Designing a minibinder against a MarR family regulator

The target is a DNA-binding transcriptional regulator of the MarR family from Fulvimarina manganoxydans. Its binding site is mostly helical, with aliphatic and aromatic side chains interspersed with charged ones. The binder has 73 residues and meets this surface with two helices.

Target sequence: MAQEQELELAFAVLKTSEAMRRFVAHAYSDVGIDFNDIRILYRLFMFDGQSQSQLATVLELDPMTMSRCASRMEGLDLVRRETAATDFRVKRLFLTAKAHGLKEMLKPRSEQVLDRVLAGISDADLEELNGCVERLCQNGATLS

Starting binder: KKKKKKSSTDSKIEDFLDNFDPLKSAGKIFMDLLEAMAKFAGNSKKAKKLVKVFEKLFELLGKLAKKFEKKAK

Structure prediction before any mutation:
Amino acid sequence: MAQEQELELAFAVLKTSEAMRRFVAHAYSDVGIDFNDIRILYRLFMFDGQSQSQLATVLELDPMTMSRCASRMEGLDLVRRETAATDFRVKRLFLTAKAHGLKEMLKPRSEQVLDRVLAGISDADLEELNGCVERLCQNGATLS
Amino acid sequence: KKKKKKSSTDSKIEDFLDNFDPLKSAGKIFMDLLEAMAKFAGNSKKAKKLVKVFEKLFELLGKLAKKFEKKAK
């Protein structure tokens, strides 16, 4: 039945997304930081010195969760917080020397995680999948 | 008023609707991390394509969720 096939596709997408998230969390479990700490670290590797509020907005973390993560990472000596000279309400996070040391360990691990996630998937496979998804989206738009 | 026992399909629809918003948010957050990791590692091309595919799939799931919510009313 078409309705059950739609539900099967929906659950397959949701299960795949959750399995990928658990795989990433497991791949970094020995570092001793949680999933949100990893997200903050990678963001700071790209853009060091972002404000705590900028990070919370980009990462879709509520202020309490962001504050807890920042305090935990500060306690682990992974970040330091600096109050902006022009606005005492602005706190910027900067990577420490310890965090930069983790960067060298995390870079090959990021490559491993990406290779495992994309294992057996070619560029042609991705193009075909994208085309199939576009057709499904187009068909859904014309069905009333 | 007697409740009719739910079919396997009706139970799956309810489960999908209950889990869609939390899993959609988690999926988007994971895809943002995957893209960031790809940029950090310097191997972003395949990861960006995968992120785009999942974004389209989550849009499709949103349309299905809307469809099923209308049927539940």

All structures and outcomes here are computed predictions, and none has been confirmed by experiment. Each design is compared with the template, meaning the best binder so far.

1. With glutamine in place of Lys39 and tyrosine in place of Phe54, predicted affinity is about level, and the starting binder remains the template. Gln39 lets go of the target's Met46, while the ring at position 54 shifts from target Thr16 and Met20 to Val13 and Ser17. Contacts are rearranged without evident benefit.

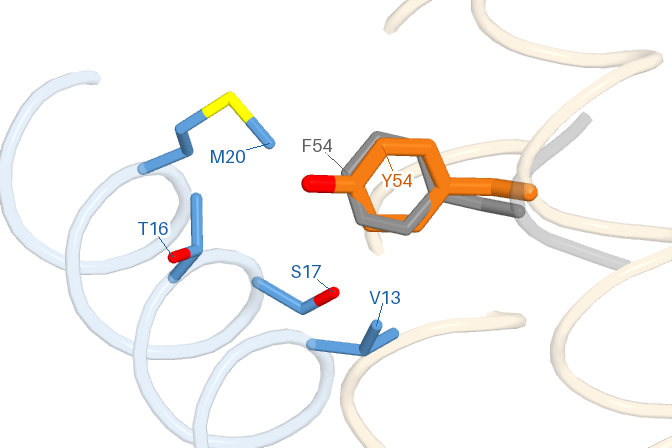
Tyrosine in place of Phe54 near target Val13, Thr16, Ser17 and Met20, with the old side chain gray, the new one orange and target residues blue. Dashes in these pictures mark polar contacts in a single prediction; only those that persist from model to model count as bonds in the text.

2. Leucine in place of both Asp32 and Phe40, with isoleucine in place of Val53, is predicted to bind more tightly. Leu32 reaches target Val58, where aspartate had no steady partner. Leu40 keeps phenylalanine's neighbors, including target Tyr42, Phe45 and Leu106, and the larger Ile53 adds target Leu126. Extra hydrophobic contact plausibly helps, though the substitutions share the credit. This design becomes the template.

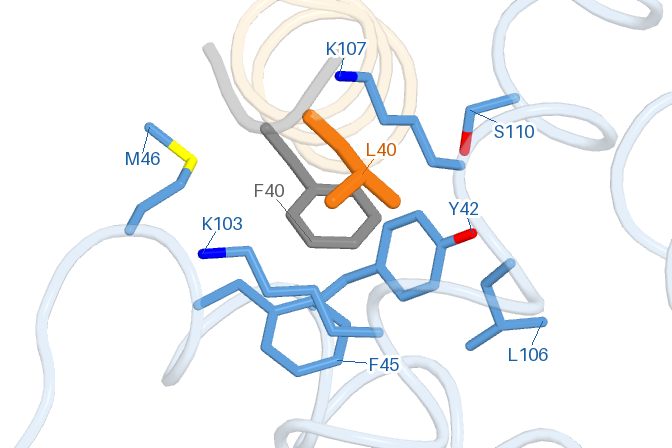
Leucine in place of Phe40, among target Tyr42, Phe45, Lys103, Leu106 and Lys107.

3. A design with phenylalanine in place of Ile13 and tyrosine in place of Phe68 underperforms in silico. Both original residues lean on target Leu7, so larger ones may crowd that shared spot. The complex is too uncertain to show their new contacts.

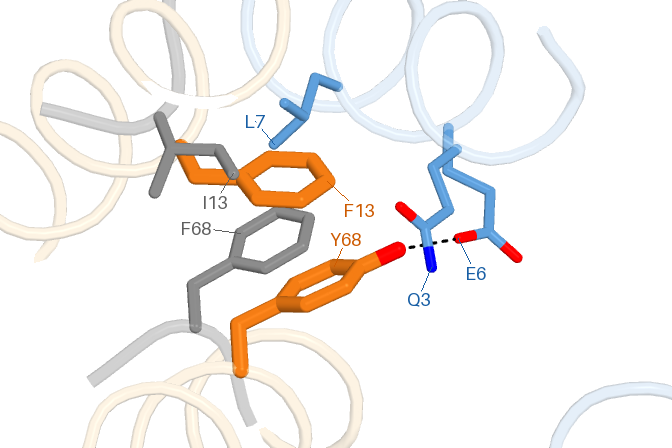
Tyrosine in place of Phe68 and phenylalanine in place of Ile13, beside target Gln3, Glu6 and Leu7.

4. With methionine in place of Ala41 and leucine in place of Lys56, predicted affinity falls. In the template, Ala41 touches target Glu111, and Lys56 forms a hydrogen bond to target Asn130 and a salt bridge with Glu134. Leucine's side chain can make neither bond, a possible cause, although no reliable arrangement emerges for this design.

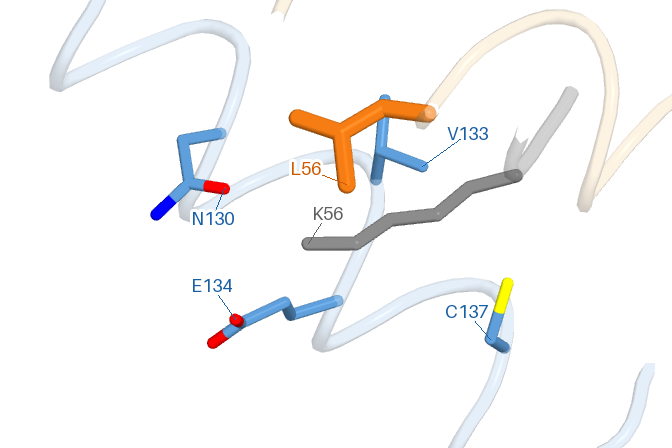
Leucine in place of Lys56, near target Asn130, Val133, Glu134 and Cys137.

5. Isoleucine in place of Ala36 and phenylalanine in place of Met37 give a design predicted to bind far more weakly. Ala36 sits against target Tyr42 and Met46, while flexible Met37 fits among Val24, Tyr28, Tyr42, Val113 and Leu114. A branched side chain and a rigid ring may be too bulky here, but the binder cannot be placed well enough to tell.

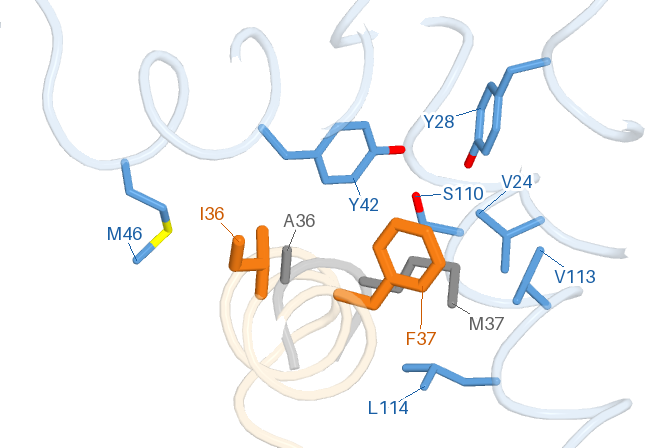
Phenylalanine in place of Met37 and isoleucine in place of Ala36, near target Tyr28, Tyr42, Met46 and Val113.

6. With glutamate in place of Leu40 and lysine in place of Ala41, predicted affinity falls sharply. The new contacts are unresolved. Leu40 lies against target Tyr42, Phe45 and Leu106, where burying a charge would probably be costly despite nearby Lys103 and Lys107. Lysine may also be too long for alanine's space.

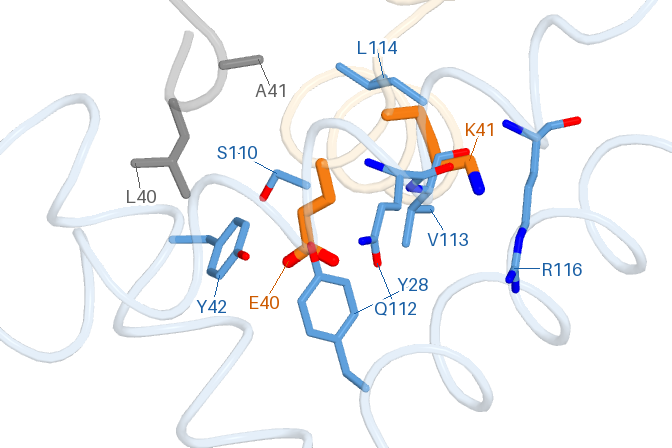
Glutamate in place of Leu40 and lysine in place of Ala41, laid onto the template's pose near target Tyr42, Ser110, Val113 and Leu114.

7. A design carrying glutamine in place of Leu33, aspartate in place of Lys39 and arginine in place of Leu50 underperforms heavily in silico. Leu33 normally meets target Val24, Phe35 and Tyr42, Lys39 rests on Met46, and Leu50 grazes Val117, Leu118 and Leu126. These greasy surfaces likely suit the replacements poorly, though there is no dependable structure to check.

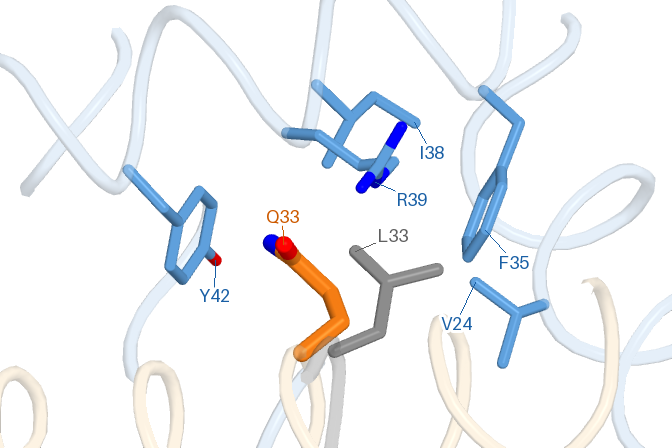
Glutamine in place of Leu33, among target Val24, Phe35, Ile38, Arg39 and Tyr42.

8. Glutamate in place of Ala26, together with phenylalanine in place of Leu40, is predicted to bind more weakly. Glu26 gains a salt bridge with target Arg21 but also sits close to Glu18, so repulsion may offset the attraction. Phe40 touches the same residues as leucine. Elsewhere, binder Ser25 loses its hydrogen bond to target Glu60.

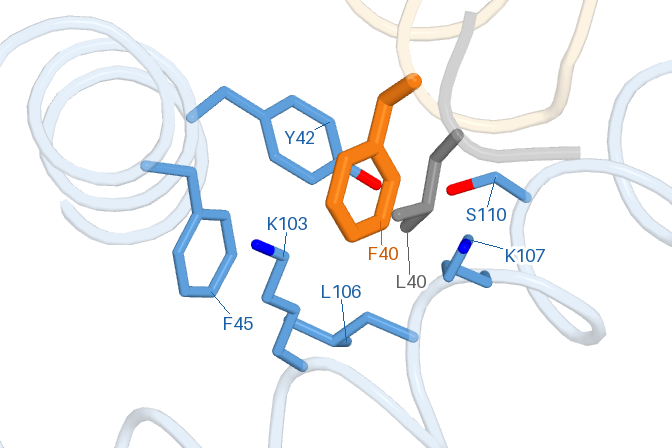
Phenylalanine in place of Leu40, among target Tyr42, Phe45, Lys103, Leu106 and Lys107.

9. With leucine in place of Phe30 and lysine in place of Phe58, predicted affinity falls steeply. Phe30 contacts target Met20, Arg21, Val24 and Val117, and Phe58 covers Leu14. Putting a charge beside that leucine is a plausible problem, but the binder's position is uncertain and this design cannot separate the two substitutions.

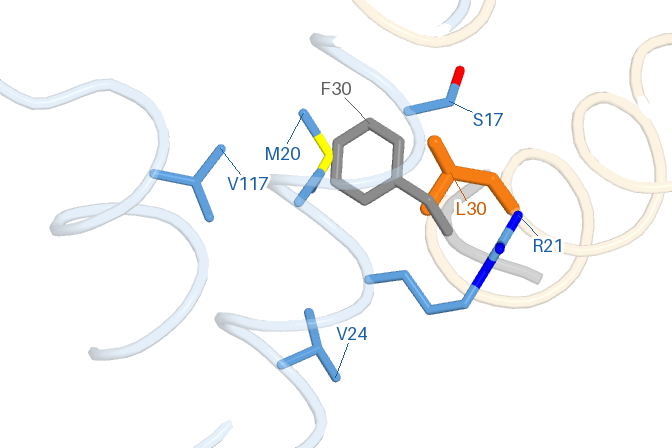
Leucine in place of Phe30, near target Ser17, Met20, Arg21, Val24 and Val117.

10. Combining glutamate in place of Lys12, leucine in place of Ala38 and tyrosine in place of Phe54 underperforms in silico. A salt bridge with target Glu4 turns into a meeting of negative charges. That seems the likeliest cause, since position 38 still only brushes target Leu114 and position 54 still touches Ser17.

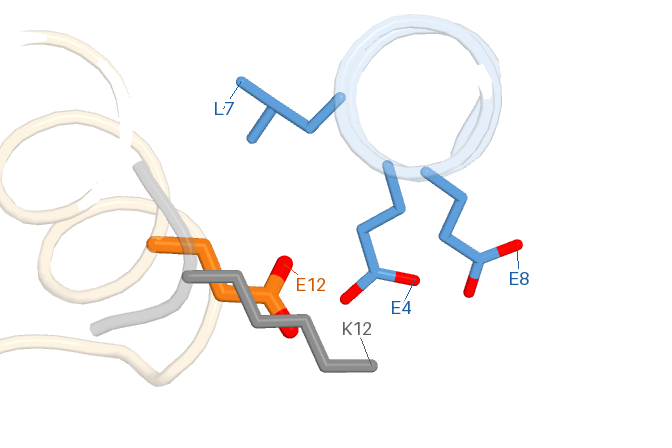
Glutamate in place of Lys12, beside target Glu4, Leu7 and Glu8.

11. Given aspartate in place of Ala26, phenylalanine in place of Lys39 and tyrosine in place of Leu61, the design is predicted to bind much more weakly. No trustworthy complex results, leaving the old contacts as clues. Asp26 would again bring an acid near target Glu18, and Tyr61 may overfill leucine's space against target Ala10, Val13 and Leu14.

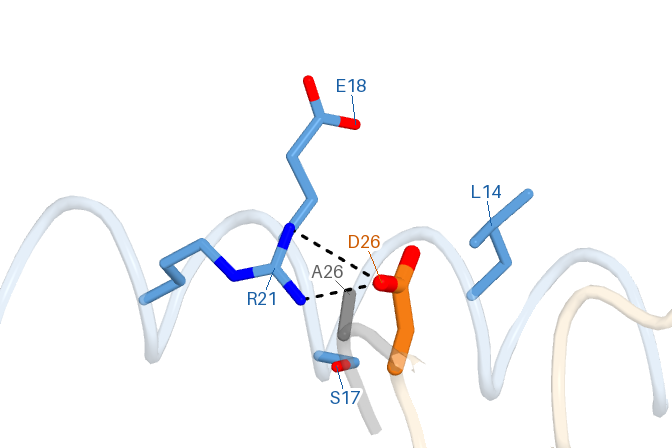
Aspartate in place of Ala26, near target Leu14, Ser17, Glu18 and Arg21.

12. Phenylalanine in place of Leu33, tryptophan in place of Phe58 and methionine in place of Leu64 leave predicted affinity essentially unchanged, so the template stays. Phe33 adds target Tyr28, Ile38 and Arg39, Trp58 adds Val13, and Met64 trades Leu143 for Glu6. This hydrophobic combination is tolerated, but its wider contact brings no advantage.

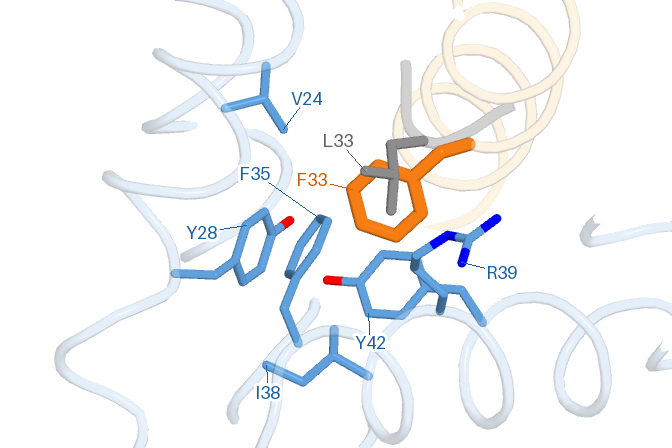
Phenylalanine in place of Leu33, among target Val24, Tyr28, Phe35, Ile38, Arg39 and Tyr42.

13. With phenylalanine in place of Ser25 and proline in place of Lys39, predicted affinity falls. The hydrogen bond to target Glu60 and the contact with Met46 both disappear, and neither new residue finds a lasting partner. Proline, which lacks a backbone amide hydrogen, may also disturb the binder's first helix.

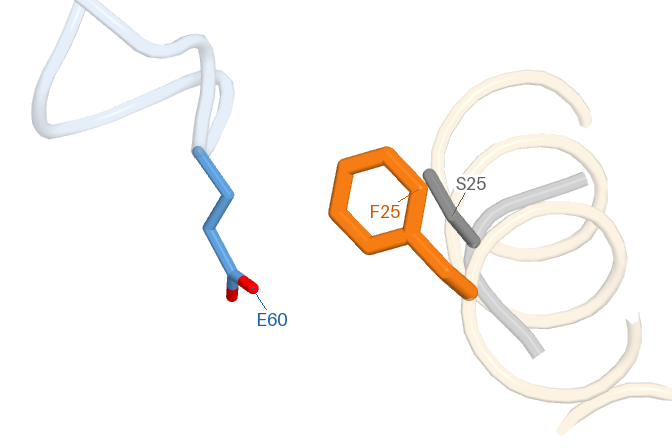
Phenylalanine in place of Ser25, beside target Glu60.

14. A design with isoleucine in place of Phe30, phenylalanine in place of Leu40 and glutamine in place of Leu64 underperforms in silico. Ile30 exchanges target Val117 for Ser17 and Phe35, Phe40 keeps the same neighbors, and Gln64 leaves Leu143 to skim Glu6. Binder Ser25 also loses its bond to target Glu60. The contacts single out no one cause.

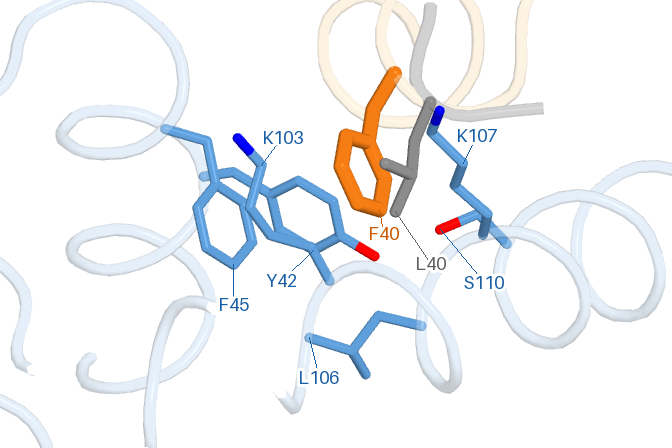
Phenylalanine in place of Leu40, near target Tyr42, Phe45, Leu106 and Ser110.

15. With arginine in place of Lys12 and leucine in place of Phe30, predicted affinity rises sharply, making this the new template. Arg12 moves the salt bridge from target Glu4 to Glu8 and lies against Phe11, as suits its flat, charged end. Leu30 retains target Met20, Arg21 and Val24. Binder Thr9 also gains a hydrogen bond to target Glu4, and binder Ile29 reaches Leu59. Neither substitution is tested alone, but Leu30's presence here suggests that Lys58 is the liability in design 9.

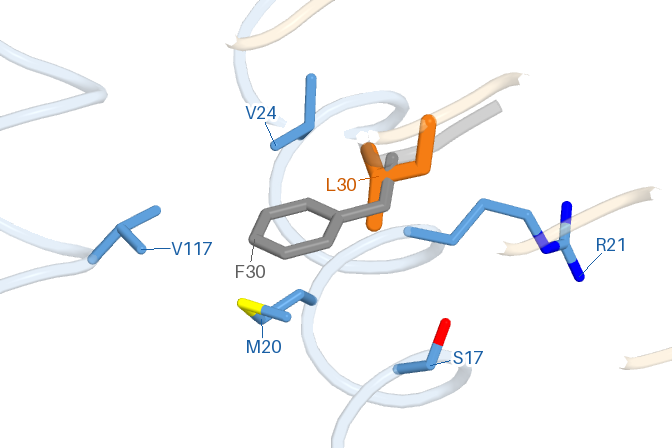
Leucine in place of Phe30, beside target Ser17, Met20, Arg21, Val24 and Val117.

16. Tyrosine in place of Ile13 and threonine in place of Met37 yield a design predicted to bind far more weakly. Tyr13 keeps target Leu7 and forms a hydrogen bond to Gln3, but nearby binder Thr9 and Asp15 lose contacts. The shorter Thr37 no longer reaches target Tyr28 or Tyr42, probably leaving that pocket underfilled. Either substitution could contribute.

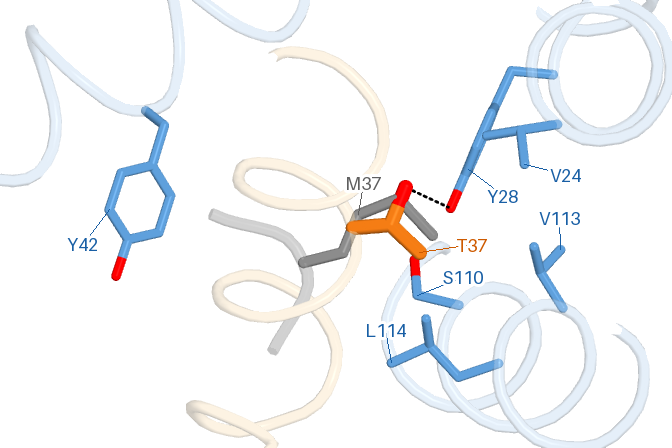
Threonine in place of Met37, among target Tyr28, Tyr42, Ser110, Val113 and Leu114.

The best binder overall is design 15, which is predicted to bind far more tightly than the start. It carries Leu32, Leu40 and Ile53 from design 2, plus Arg12 and Leu30.

Final binder: KKKKKKSSTDSRIEDFLDNFDPLKSAGKILMLLLEAMAKLAGNSKKAKKLVKIFEKLFELLGKLAKKFEKKAK

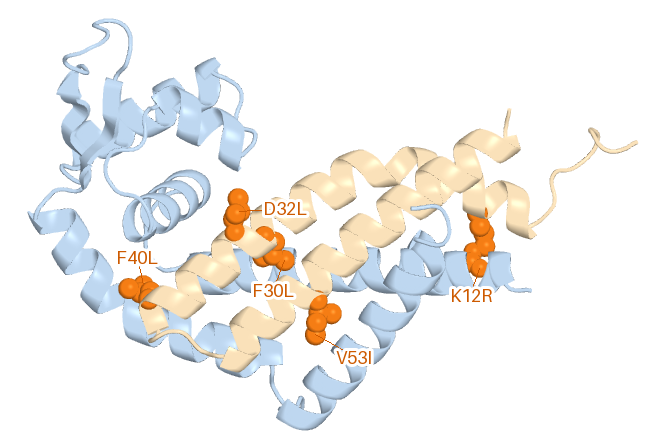
The final complex, with the target pale blue, the binder pale orange and side chains that differ from the start as orange spheres.

The predictions favor a long hydrophobic face spread over both binder helices. On the first, Ile13 and Phe16 cover target Leu7, Phe11 and Leu14, while Leu30 meets target Met20 and Val24. Binder Leu33, Met37 and Leu40 surround target Tyr42, with a long, flexible side chain apparently suiting position 37 and room for a ring at 33. On the second helix, Ile53, Phe54, Phe58 and Leu61 continue the nonpolar surface.

Around that face, the favored polar residues complement the target's acids: arginine at binder position 12 for Glu8, serine at 25 for Glu60 and lysine at 56 for Glu134. The predictions disfavor acids at binder positions 12 and 26, polar or charged replacements at 33, 40, 50 and 58, aromatic rings at 13, 37 and 61, larger residues at 36 and 41, and proline within the first helix. Because every design changes several residues at once, these preferences for individual positions remain inferences.